Substitutions in an antibody Fv against a DUF465 domain protein

The target was a DUF465 domain-containing protein from Persicimonas caeni.

Target sequence: MEARMSKSTARRDDLFEEASLEQLKSEHQNLEHRLRMLSRPRSKSPEELAEMQRIKKKKLAIKDKMMSMQG

Starting Fv, with each chain numbered sequentially: VH: QVQLQQSGSEMARPGASVKLPCKASGDTSTSYRSHWVKQRHGHGPEWIGNILIPLGWDNYAEKFKNKVTLTVDRSSRTVYMHLSRLTSEDSAVYYCTRQDFNTGMQYWGQGTSLTVSS VL: DILMTQTPLSLPVSLGDQASISCRSSQNLVDSNGNNKLEWYLQRPGQSPKLLIYKASNRFSGVPDRFSGSGSGTDFTLKISRVEAEDLGIYYCFQNVALLGTFGGGTKLEIK

Predicted complex (target, then binder):
């Protein structure tokens, strides 16, 4: 039961609402470019492979969110 | 117009952790990303990392990956930078910034001066 | 990480001179929309850096037109057509092409 924070949050959603379509498009492009840089032919560390997988998931999440805003 | 409020000075002992706030006021409706920048006295700025305000996704320079964590508290309109395992090399001014998606870092805080000493 | 190299390290001038500052990146800074994700900042003594130029050539609001940015790909230039006293300080280029940023090492614009 964590009700003691509810009053301080009453209007914050208006100020930090969901990303705009343009912001989502911009972030998708940033993720795509980072993925291309990591995908260059060379030996990759486990950390780099994990980052590539996280980026692929984030790109999908952004596309899904953009489609829900347009649909 | 966005204004970013940082604490002026922070002191810490080696080995401790610190949490530096960056509170935004004004019209933050177009805020996209917050960047953090380290500047040691007499040196140029170093980019630490950023956080995507709407989604909370964070990115870090390799040098800072195991030193820094960025978080967003939307209720207080504050981004926090958490610094861990402090050493004297962490003594610096730390700036927070914000950018819209289509520009650069157009809003800068005045910086927090962190001193790490025994 | 993308490395950013600035030249010269120090640029002594007389007021009214033209100044030219170079920035070179270790990797191409063009994004999928064709924008060069290169920014220029001025840090005056005792102040935080201020944005001058974004996307290689766009002047930020309030920046005088004596500042101009140019270049593409890996090579970029900032020019100041007539240096004024308020232009003195250290200039930094910054890349922001793929989630991670990098500052250049700086160019100090100072009086001869």
């Amino acid at each position: 039961m964590e009700a003691r924070m509810s009053k301080s949050t009453a209007r914050r959603d208006d100020l930090f609402e969901e990303a705009s379509l343009e912001q989502l498009k911009s972030e998708h492009q940033n993720l795509e470019h980072r993925l291309r840089m990591l995908s260059r032919p060379r030996s990759k560390s486990p950390e780099e492979l994990a980052e590539m997988q996280r980026i692929k998931k984030k790109k999908l999440a952004i596309k899904d969110k953009m489609m829900s805003m347009q649909g | 117009q966005v204004q970013l409020q940082q604490s002026g000075s922070e002191m810490a002992r080696p080995g401790a952790s610190v949490k530096l706030p960056c509170k935004a006021s004004g019209d933050t409706s177009t805020s996209y990303r917050s960047h953090w920048v380290k500047q040691r006295h007499g040196h140029g700025p170093e980019w630490i990392g950023n956080i995507l305000i709407p989604l909370g996704w964070d990115n870090y320079a390799e040098k800072f990956k195991n030193k820094v964590t960025l978080t967003v508290d939307r209720s207080s309109r504050t981004v926090y930078m958490h610094l861990s395992r402090l050493t004297s090399e962490d003594s610096a001014v730390y700036y927070c910034t914000r950018q819209d998606f289509n520009t650069g870092m157009q809003y800068w805080g005045q910086g927090t001066s962190l001193t790490v000493s025994s | 990480d993308i490395l950013m190299t600035q030249t010269p390290l120090s640029l002594p001038v007389s007021l009214g001179d033209q100044a030219s500052i170079s920035c070179r990146s270790s990797q191409n800074l063009v994004d999928s929309n064709g924008n060069n994700k290169l920014e220029w900042y001025l840090q005056r003594p005792g102040q935080s850096p201020k944005l001058l130029i974004y996307k290689a050539s766009n002047r930020f609001s309030g920046v005088p037109d004596r500042f101009s940015g140019s270049g593409s790909g890996t090579d970029f230039t900032l020019k100041i057509s007539r240096v004024e006293a308020e232009d003195l300080g250290i200039y930094y280029c910054f890349q922001n092409v793929a989630l991670l940023g990098t500052f250049g090492g700086g160019t100090k614009l100072e009086i001869k």

All structures here were predicted, and every verdict on binding was computed from their interfaces rather than measured.

Trial 1. Light L99N was predicted to be harmful. Leu99, in CDR-L3, had rested against target Asn30, Leu31 and Arg34. Asparagine hydrogen-bonded to target Glu27 and Asn30 but left Leu31 and Arg34. The pose shifted, and heavy Tyr32 lost its hydrogen bonding to Glu27. The new polar contacts apparently could not replace leucine's nonpolar packing, and the starting design remained the parent sequence.

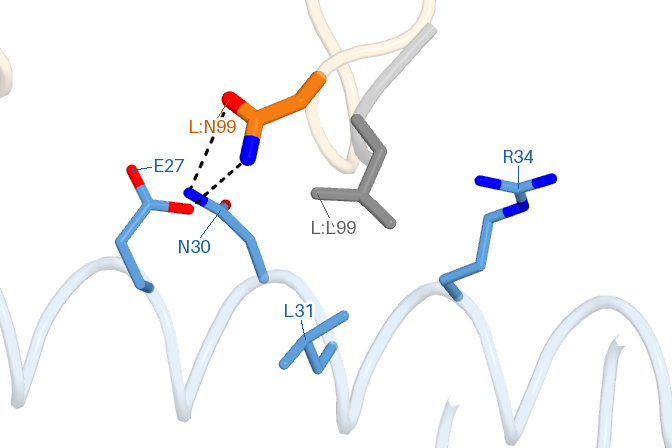
Light L99N, with the old side chain in gray, the new one in orange, and target Glu27, Asn30, Leu31 and Arg34 in blue. The close-ups each come from a single predicted structure, whose polar contacts are dashed; the text follows the consensus of the predictions, so the two can differ.

Trial 2. Heavy T28I + S31Q left predicted affinity about the same. Neither threonine nor isoleucine at CDR-H1 position 28 held a steady contact with the target. Ser31 had formed a backbone hydrogen bond with target Gln23, which glutamine only grazed, while heavy Arg74 gained packing against target Glu17. These peripheral changes seemed to matter little, and neither substitution was kept.

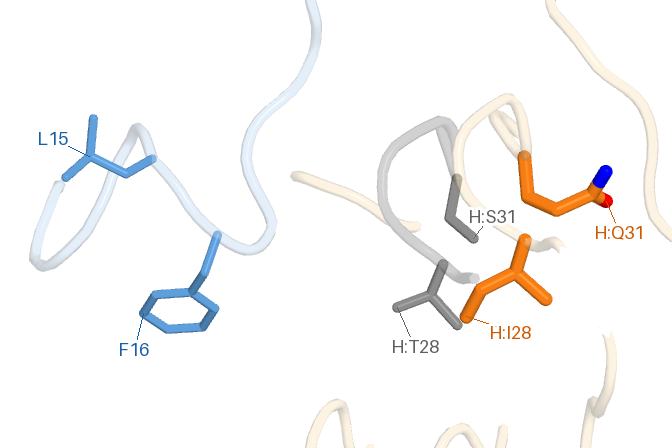
Heavy T28I + S31Q, shown with target Leu15 and Phe16.

Trial 3. Light N28A was predicted to be harmless. This CDR-L1 position had no stable target contact before or after, so trimming the amide probably removed nothing the interface needed. Light Leu100 slipped off target Arg34 without evident cost. The parent sequence stayed as it was.

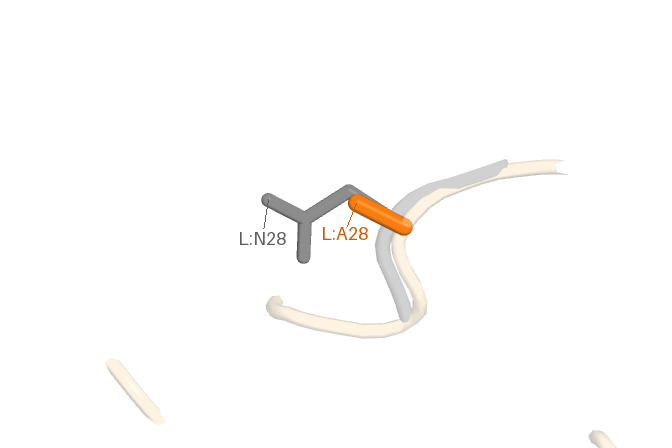
Light N28A, with no target residue near enough to be drawn.

Trial 4. With heavy P54T + light D31H, the modelled interface improved. In CDR-H2, Pro54 had touched target Ala19, whereas threonine lay along Glu17, Glu18 and Ala19 of the same loop. In CDR-L1, Asp31 had only brushed target His33. Histidine packed against Gln29 and His33 and hydrogen-bonded to Asn30, plausibly because its ring offers both a flat surface and polar nitrogens. Neighboring light Ser32 gained hydrogen bonding to His33, light Ala98 reached target Met37, and heavy Trp57 exchanged target Glu27 for Ala61. This trial alone could not divide the credit, and both substitutions entered the parent sequence.

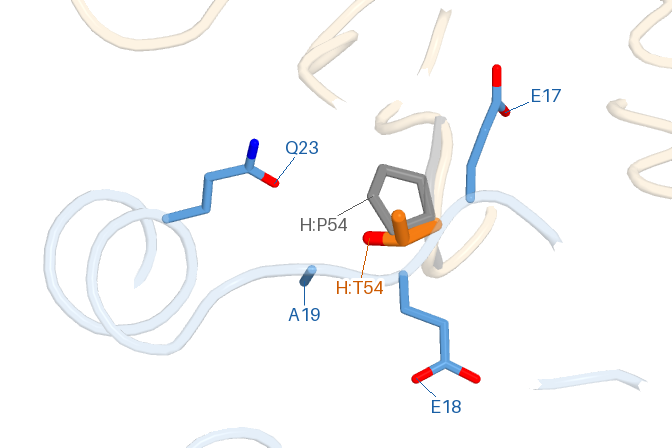
Heavy P54T, shown with target Glu17, Glu18, Ala19 and Gln23.

Trial 5. Light V30I made no appreciable difference to the modelled interface. Valine and isoleucine both merely skimmed target His33, so the extra carbon in CDR-L1 appeared to find nothing to pack against. Valine was retained.

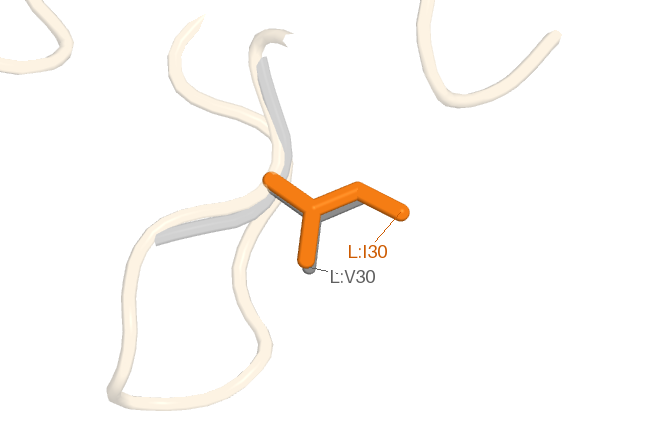
Light V30I, with no target residue within drawing range.

Trial 6. Predicted affinity was far lower with heavy W57R + F101N. Trp57, in CDR-H2, had covered target Lys58, Ala61 and Ile62. Arginine kept only Lys58 and brought a positive charge close to that lysine's own. Phe101, in CDR-H3, had packed against target Glu22, Gln23 and Ser26, whereas asparagine offered just a hydrogen bond to Ser26. Heavy Tyr32 also lost hydrogen bonding to target Glu27 and Asn30. Lost packing and charge repulsion were both plausible causes, but the substitutions could not be judged separately. Both were discarded.

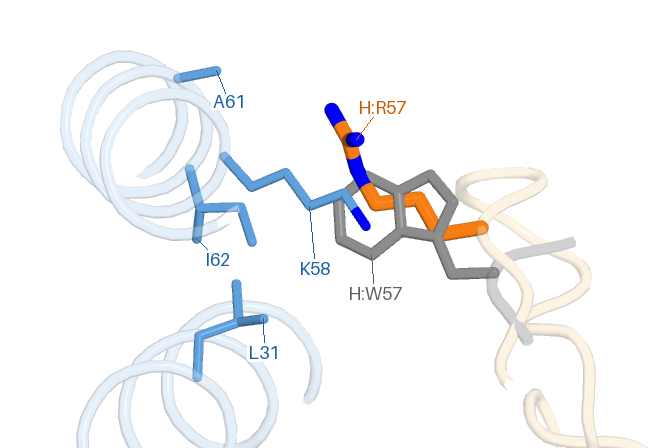
Heavy W57R, shown with target Leu31, Lys58, Ala61 and Ile62.

Trial 7. The modelled interface deteriorated with heavy S31T + light V97Q. Heavy Ser31 had been in faint contact with target Gln23, and threonine made no steady contact. In CDR-L3, glutamine preserved valine's packing against target His33 and added a hydrogen bond to it. Elsewhere, heavy Tyr32 lost its bond to target Asn30, and heavy Thr54 left Glu17 and Glu18. Those losses may have outweighed the gain, though which substitution caused them was unclear. The pair was dropped.

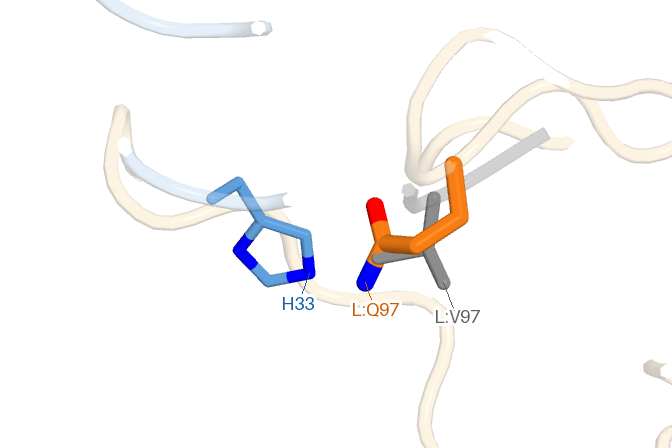
Light V97Q beside target His33.

Trial 8. Heavy W57F was predicted to be tolerated, with no real gain. Phenylalanine kept tryptophan's contacts with target Lys58 and Ile62 but not Ala61, while light Leu99 regained target Leu31. Unlike arginine, it preserved an uncharged aromatic face, which seemed sufficient to cover the isoleucine and the lysine's hydrocarbon stem. Trp57 stayed in the parent sequence.

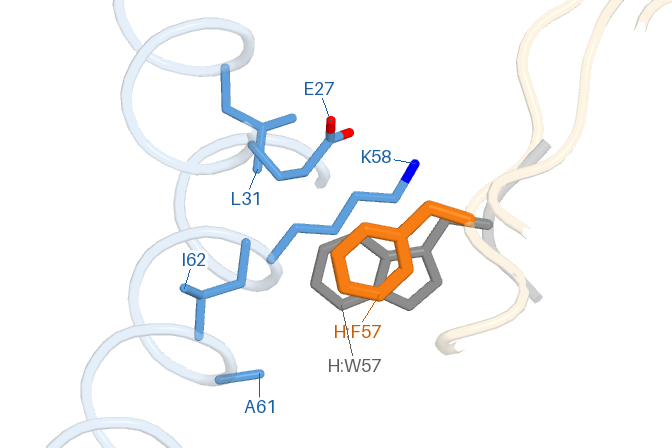
Heavy W57F, shown with target Glu27, Leu31, Lys58, Ala61 and Ile62.

Trial 9. For heavy D58N + light L100F, predicted affinity was essentially unchanged. Asp58, in CDR-H2, had no lasting target contact, and asparagine only just reached target Lys58. In CDR-L3, phenylalanine turned leucine's glancing contact with target Arg34 into packing. An aromatic ring can lie favorably against arginine, but the pair showed no net benefit and was not carried forward.

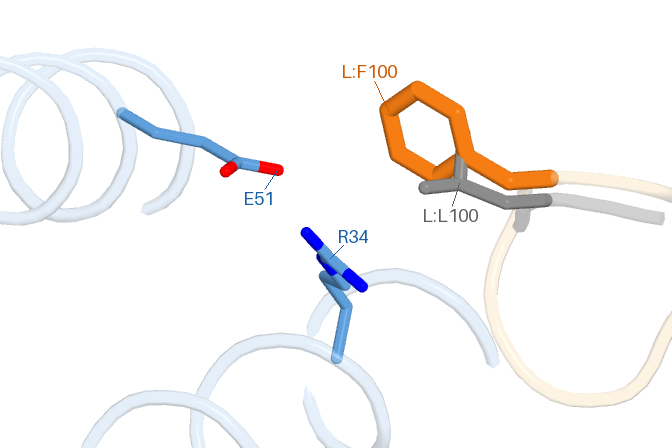
Light L100F, shown with target Arg34 and Glu51.

Trial 10. Heavy T30D + light L99V was predicted to be damaging. In CDR-H1, Thr30 had made a backbone hydrogen bond with target Gln23, which aspartate scarcely touched. Light Val99 still met target Asn30 and Arg34, as leucine had. However, light Ser32 lost hydrogen bonding to target His33, light Ala98 left Met37, and heavy Thr54 left Glu17. With contacts lost on both chains, either substitution could have been responsible, and neither was kept.

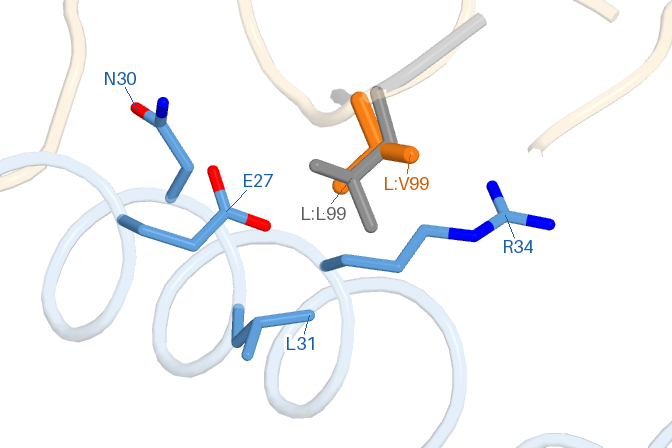
Light L99V, shown with target Glu27, Asn30, Leu31 and Arg34.

Trial 11. Under light H31T + A98T, the modelled interface deteriorated sharply. Threonine at position 31 kept none of histidine's contacts with target Gln29, Asn30 and His33, and light Ser32 lost its hydrogen bonds to His33. Ala98 had sat against target Arg34 and Met37, but threonine made only slight contact with these and His33. Threonine may have been too short at the first site and too bulky at the second, although their effects were not separated. The pair was rejected.

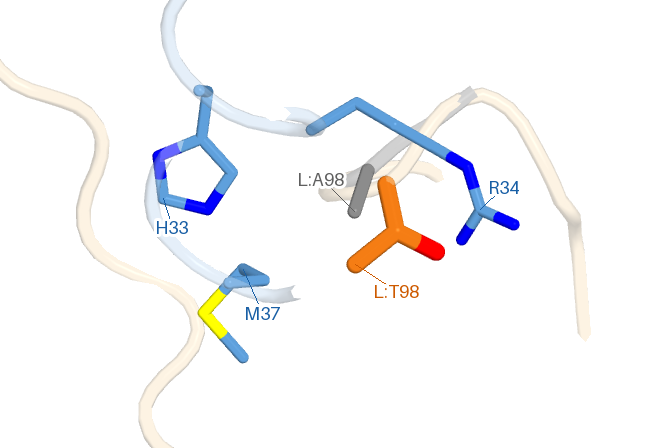
Light A98T, shown with target His33, Arg34 and Met37.

Trial 12. Light H31N lowered predicted affinity. Asparagine can mimic some of histidine's hydrogen bonding, yet here it only grazed target His33, giving up the packing on Gln29 and the bond to Asn30. Light Ser32 again lost its hydrogen bonds to His33, and gains elsewhere, including a bond from light Asn33 to Gln29, did not compensate. This single substitution suggested that the ring both supplied packing and positioned its neighbor. His31 was retained.

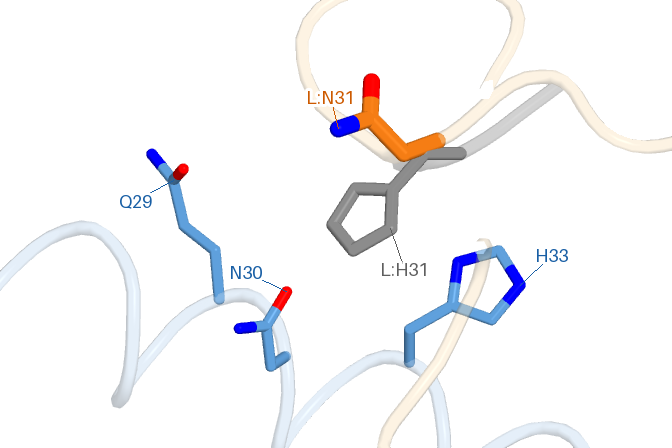
Light H31N, shown with target Gln29, Asn30 and His33.

Trial 13. Heavy R33H was predicted to be neutral. In CDR-H1, arginine's salt bridge to target Glu27 became a hydrogen bond from histidine. Heavy Ser31 and Tyr32 gained bonds to target Gln23 and Ser26, respectively, while heavy Thr54 left Glu17. A polar partner for Glu27 seemed adequate without a full positive charge. The parent sequence kept arginine.

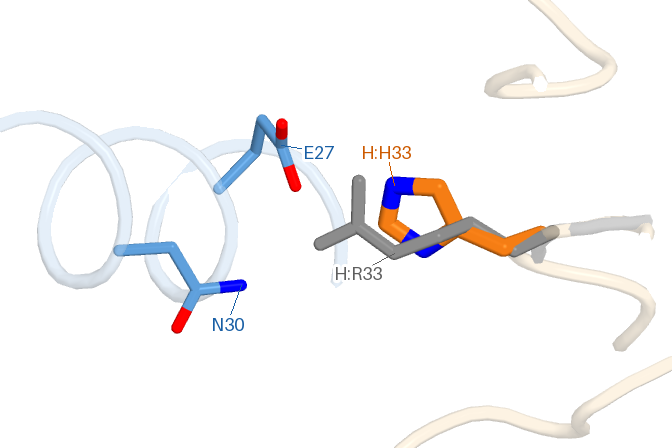
Heavy R33H, shown with target Glu27 and Asn30.

Trial 14. Light L99V, on its own, was predicted to be harmful. Valine held on to target Arg34 but lost leucine's contact with Asn30. Light Ser32 no longer bonded to target His33, and light Ala98 left Met37, much as in trial 10. Valine therefore sufficed to cause a decline without heavy T30D. Nonpolar character was apparently not enough, and leucine's reach and shape may have helped seat the surrounding loops. Leu99 stayed.

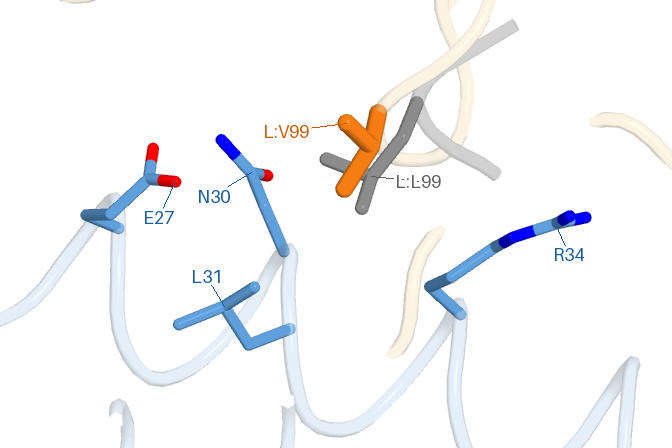
Light L99V as a single substitution, shown with target Glu27, Asn30, Leu31 and Arg34.

Trial 15. Heavy R33K + light L99R was predicted to be severely damaging. Lysine preserved the salt bridge with target Glu27. Light Arg99 formed a salt bridge with target Glu51, but gave up leucine's packing on Asn30 and Arg34 and placed its charge near Arg34. Heavy Tyr32 lost hydrogen bonds to target Asn30 and the Glu27 backbone. Earlier results at these positions made L99R the likelier cause, though it was not tested alone. Neither substitution was adopted.

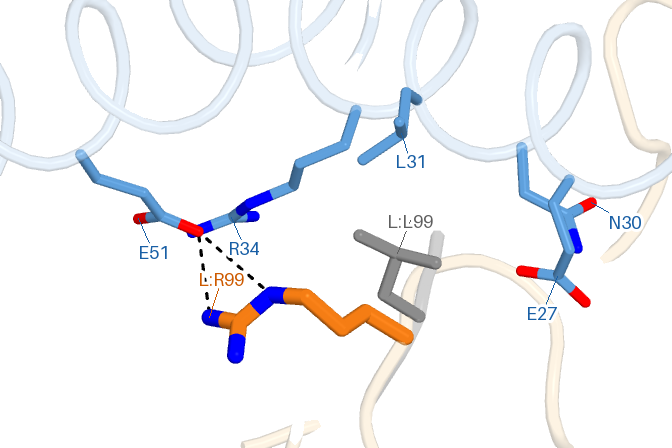
Light L99R, shown with target Glu27, Asn30, Leu31, Arg34 and Glu51.

Trial 16. Heavy F101L raised predicted affinity. Leucine packed against the same target residues as phenylalanine, Glu22, Gln23 and Ser26, and heavy Ser31 recovered its backbone hydrogen bond to Gln23. That bond had also returned in trial 13 without benefit, so the contacts did not fully explain the gain. A smaller, more flexible nonpolar side chain may simply have fitted this helical surface more closely. The substitution joined the parent sequence.

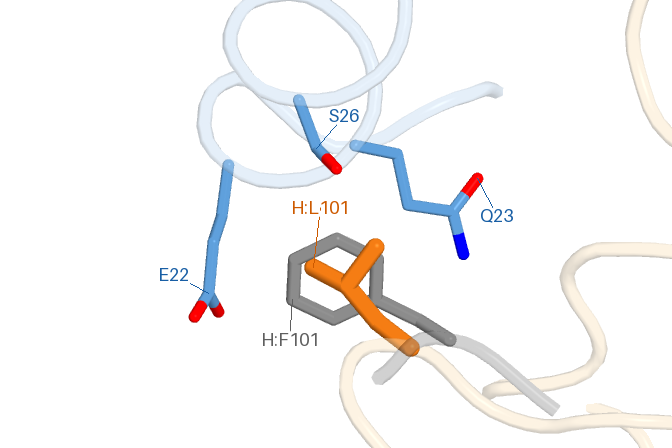
Heavy F101L, shown with target Glu22, Gln23 and Ser26.

The best design overall carried heavy P54T + F101L and light D31H. Its predicted affinity was far higher than that of the starting design, and its interface was modelled with confidence.

Final sequence: VH: QVQLQQSGSEMARPGASVKLPCKASGDTSTSYRSHWVKQRHGHGPEWIGNILITLGWDNYAEKFKNKVTLTVDRSSRTVYMHLSRLTSEDSAVYYCTRQDLNTGMQYWGQGTSLTVSS VL: DILMTQTPLSLPVSLGDQASISCRSSQNLVHSNGNNKLEWYLQRPGQSPKLLIYKASNRFSGVPDRFSGSGSGTDFTLKISRVEAEDLGIYYCFQNVALLGTFGGGTKLEIK

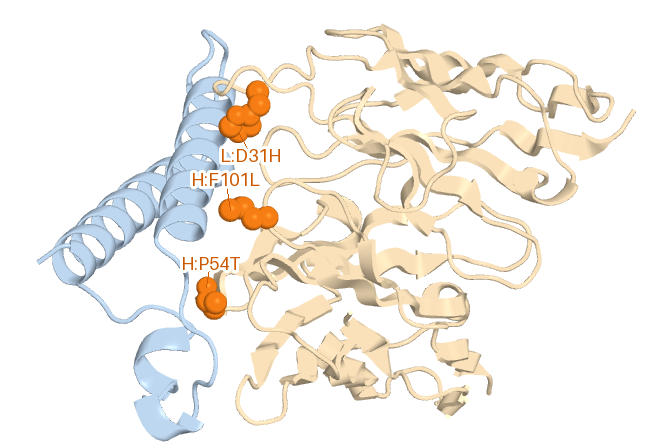
The final complex, with the target in pale blue, the binder in pale orange and the side chains that differ from the start as orange spheres.

The predictions favored a binder that covered the target's helical surface from Glu22 to Met37 with closely fitting side chains. On the light chain, they favored histidine at position 31 against target Gln29, Asn30 and His33, supported by Ser32, and leucine at position 99 against Asn30 and Arg34. Val97 and Ala98 completed that patch, and were replaced only in pairs that fared worse.

On the heavy chain, the predictions favored leucine over phenylalanine at position 101, facing target Glu22, Gln23 and Ser26. They accepted either tryptophan or phenylalanine at position 57 over Lys58 and Ile62, and either arginine or histidine at position 33 as a partner for Glu27. Tyr32, never substituted, hydrogen-bonded to Glu27 and Asn30 and lost some of that bonding in several poorer designs. Thr54 lay against Ala19, though its own contribution was never isolated.

The predictions argued against shortening light Leu99 or making it polar, and against removing the ring of light His31. Positive charge beside target Arg34 or Lys58 also looked unfavorable, though it appeared only in paired substitutions. Peripheral changes, such as those at light positions 28 and 30, offered little, and a new hydrogen bond or salt bridge brought no predicted benefit when established packing was lost with it.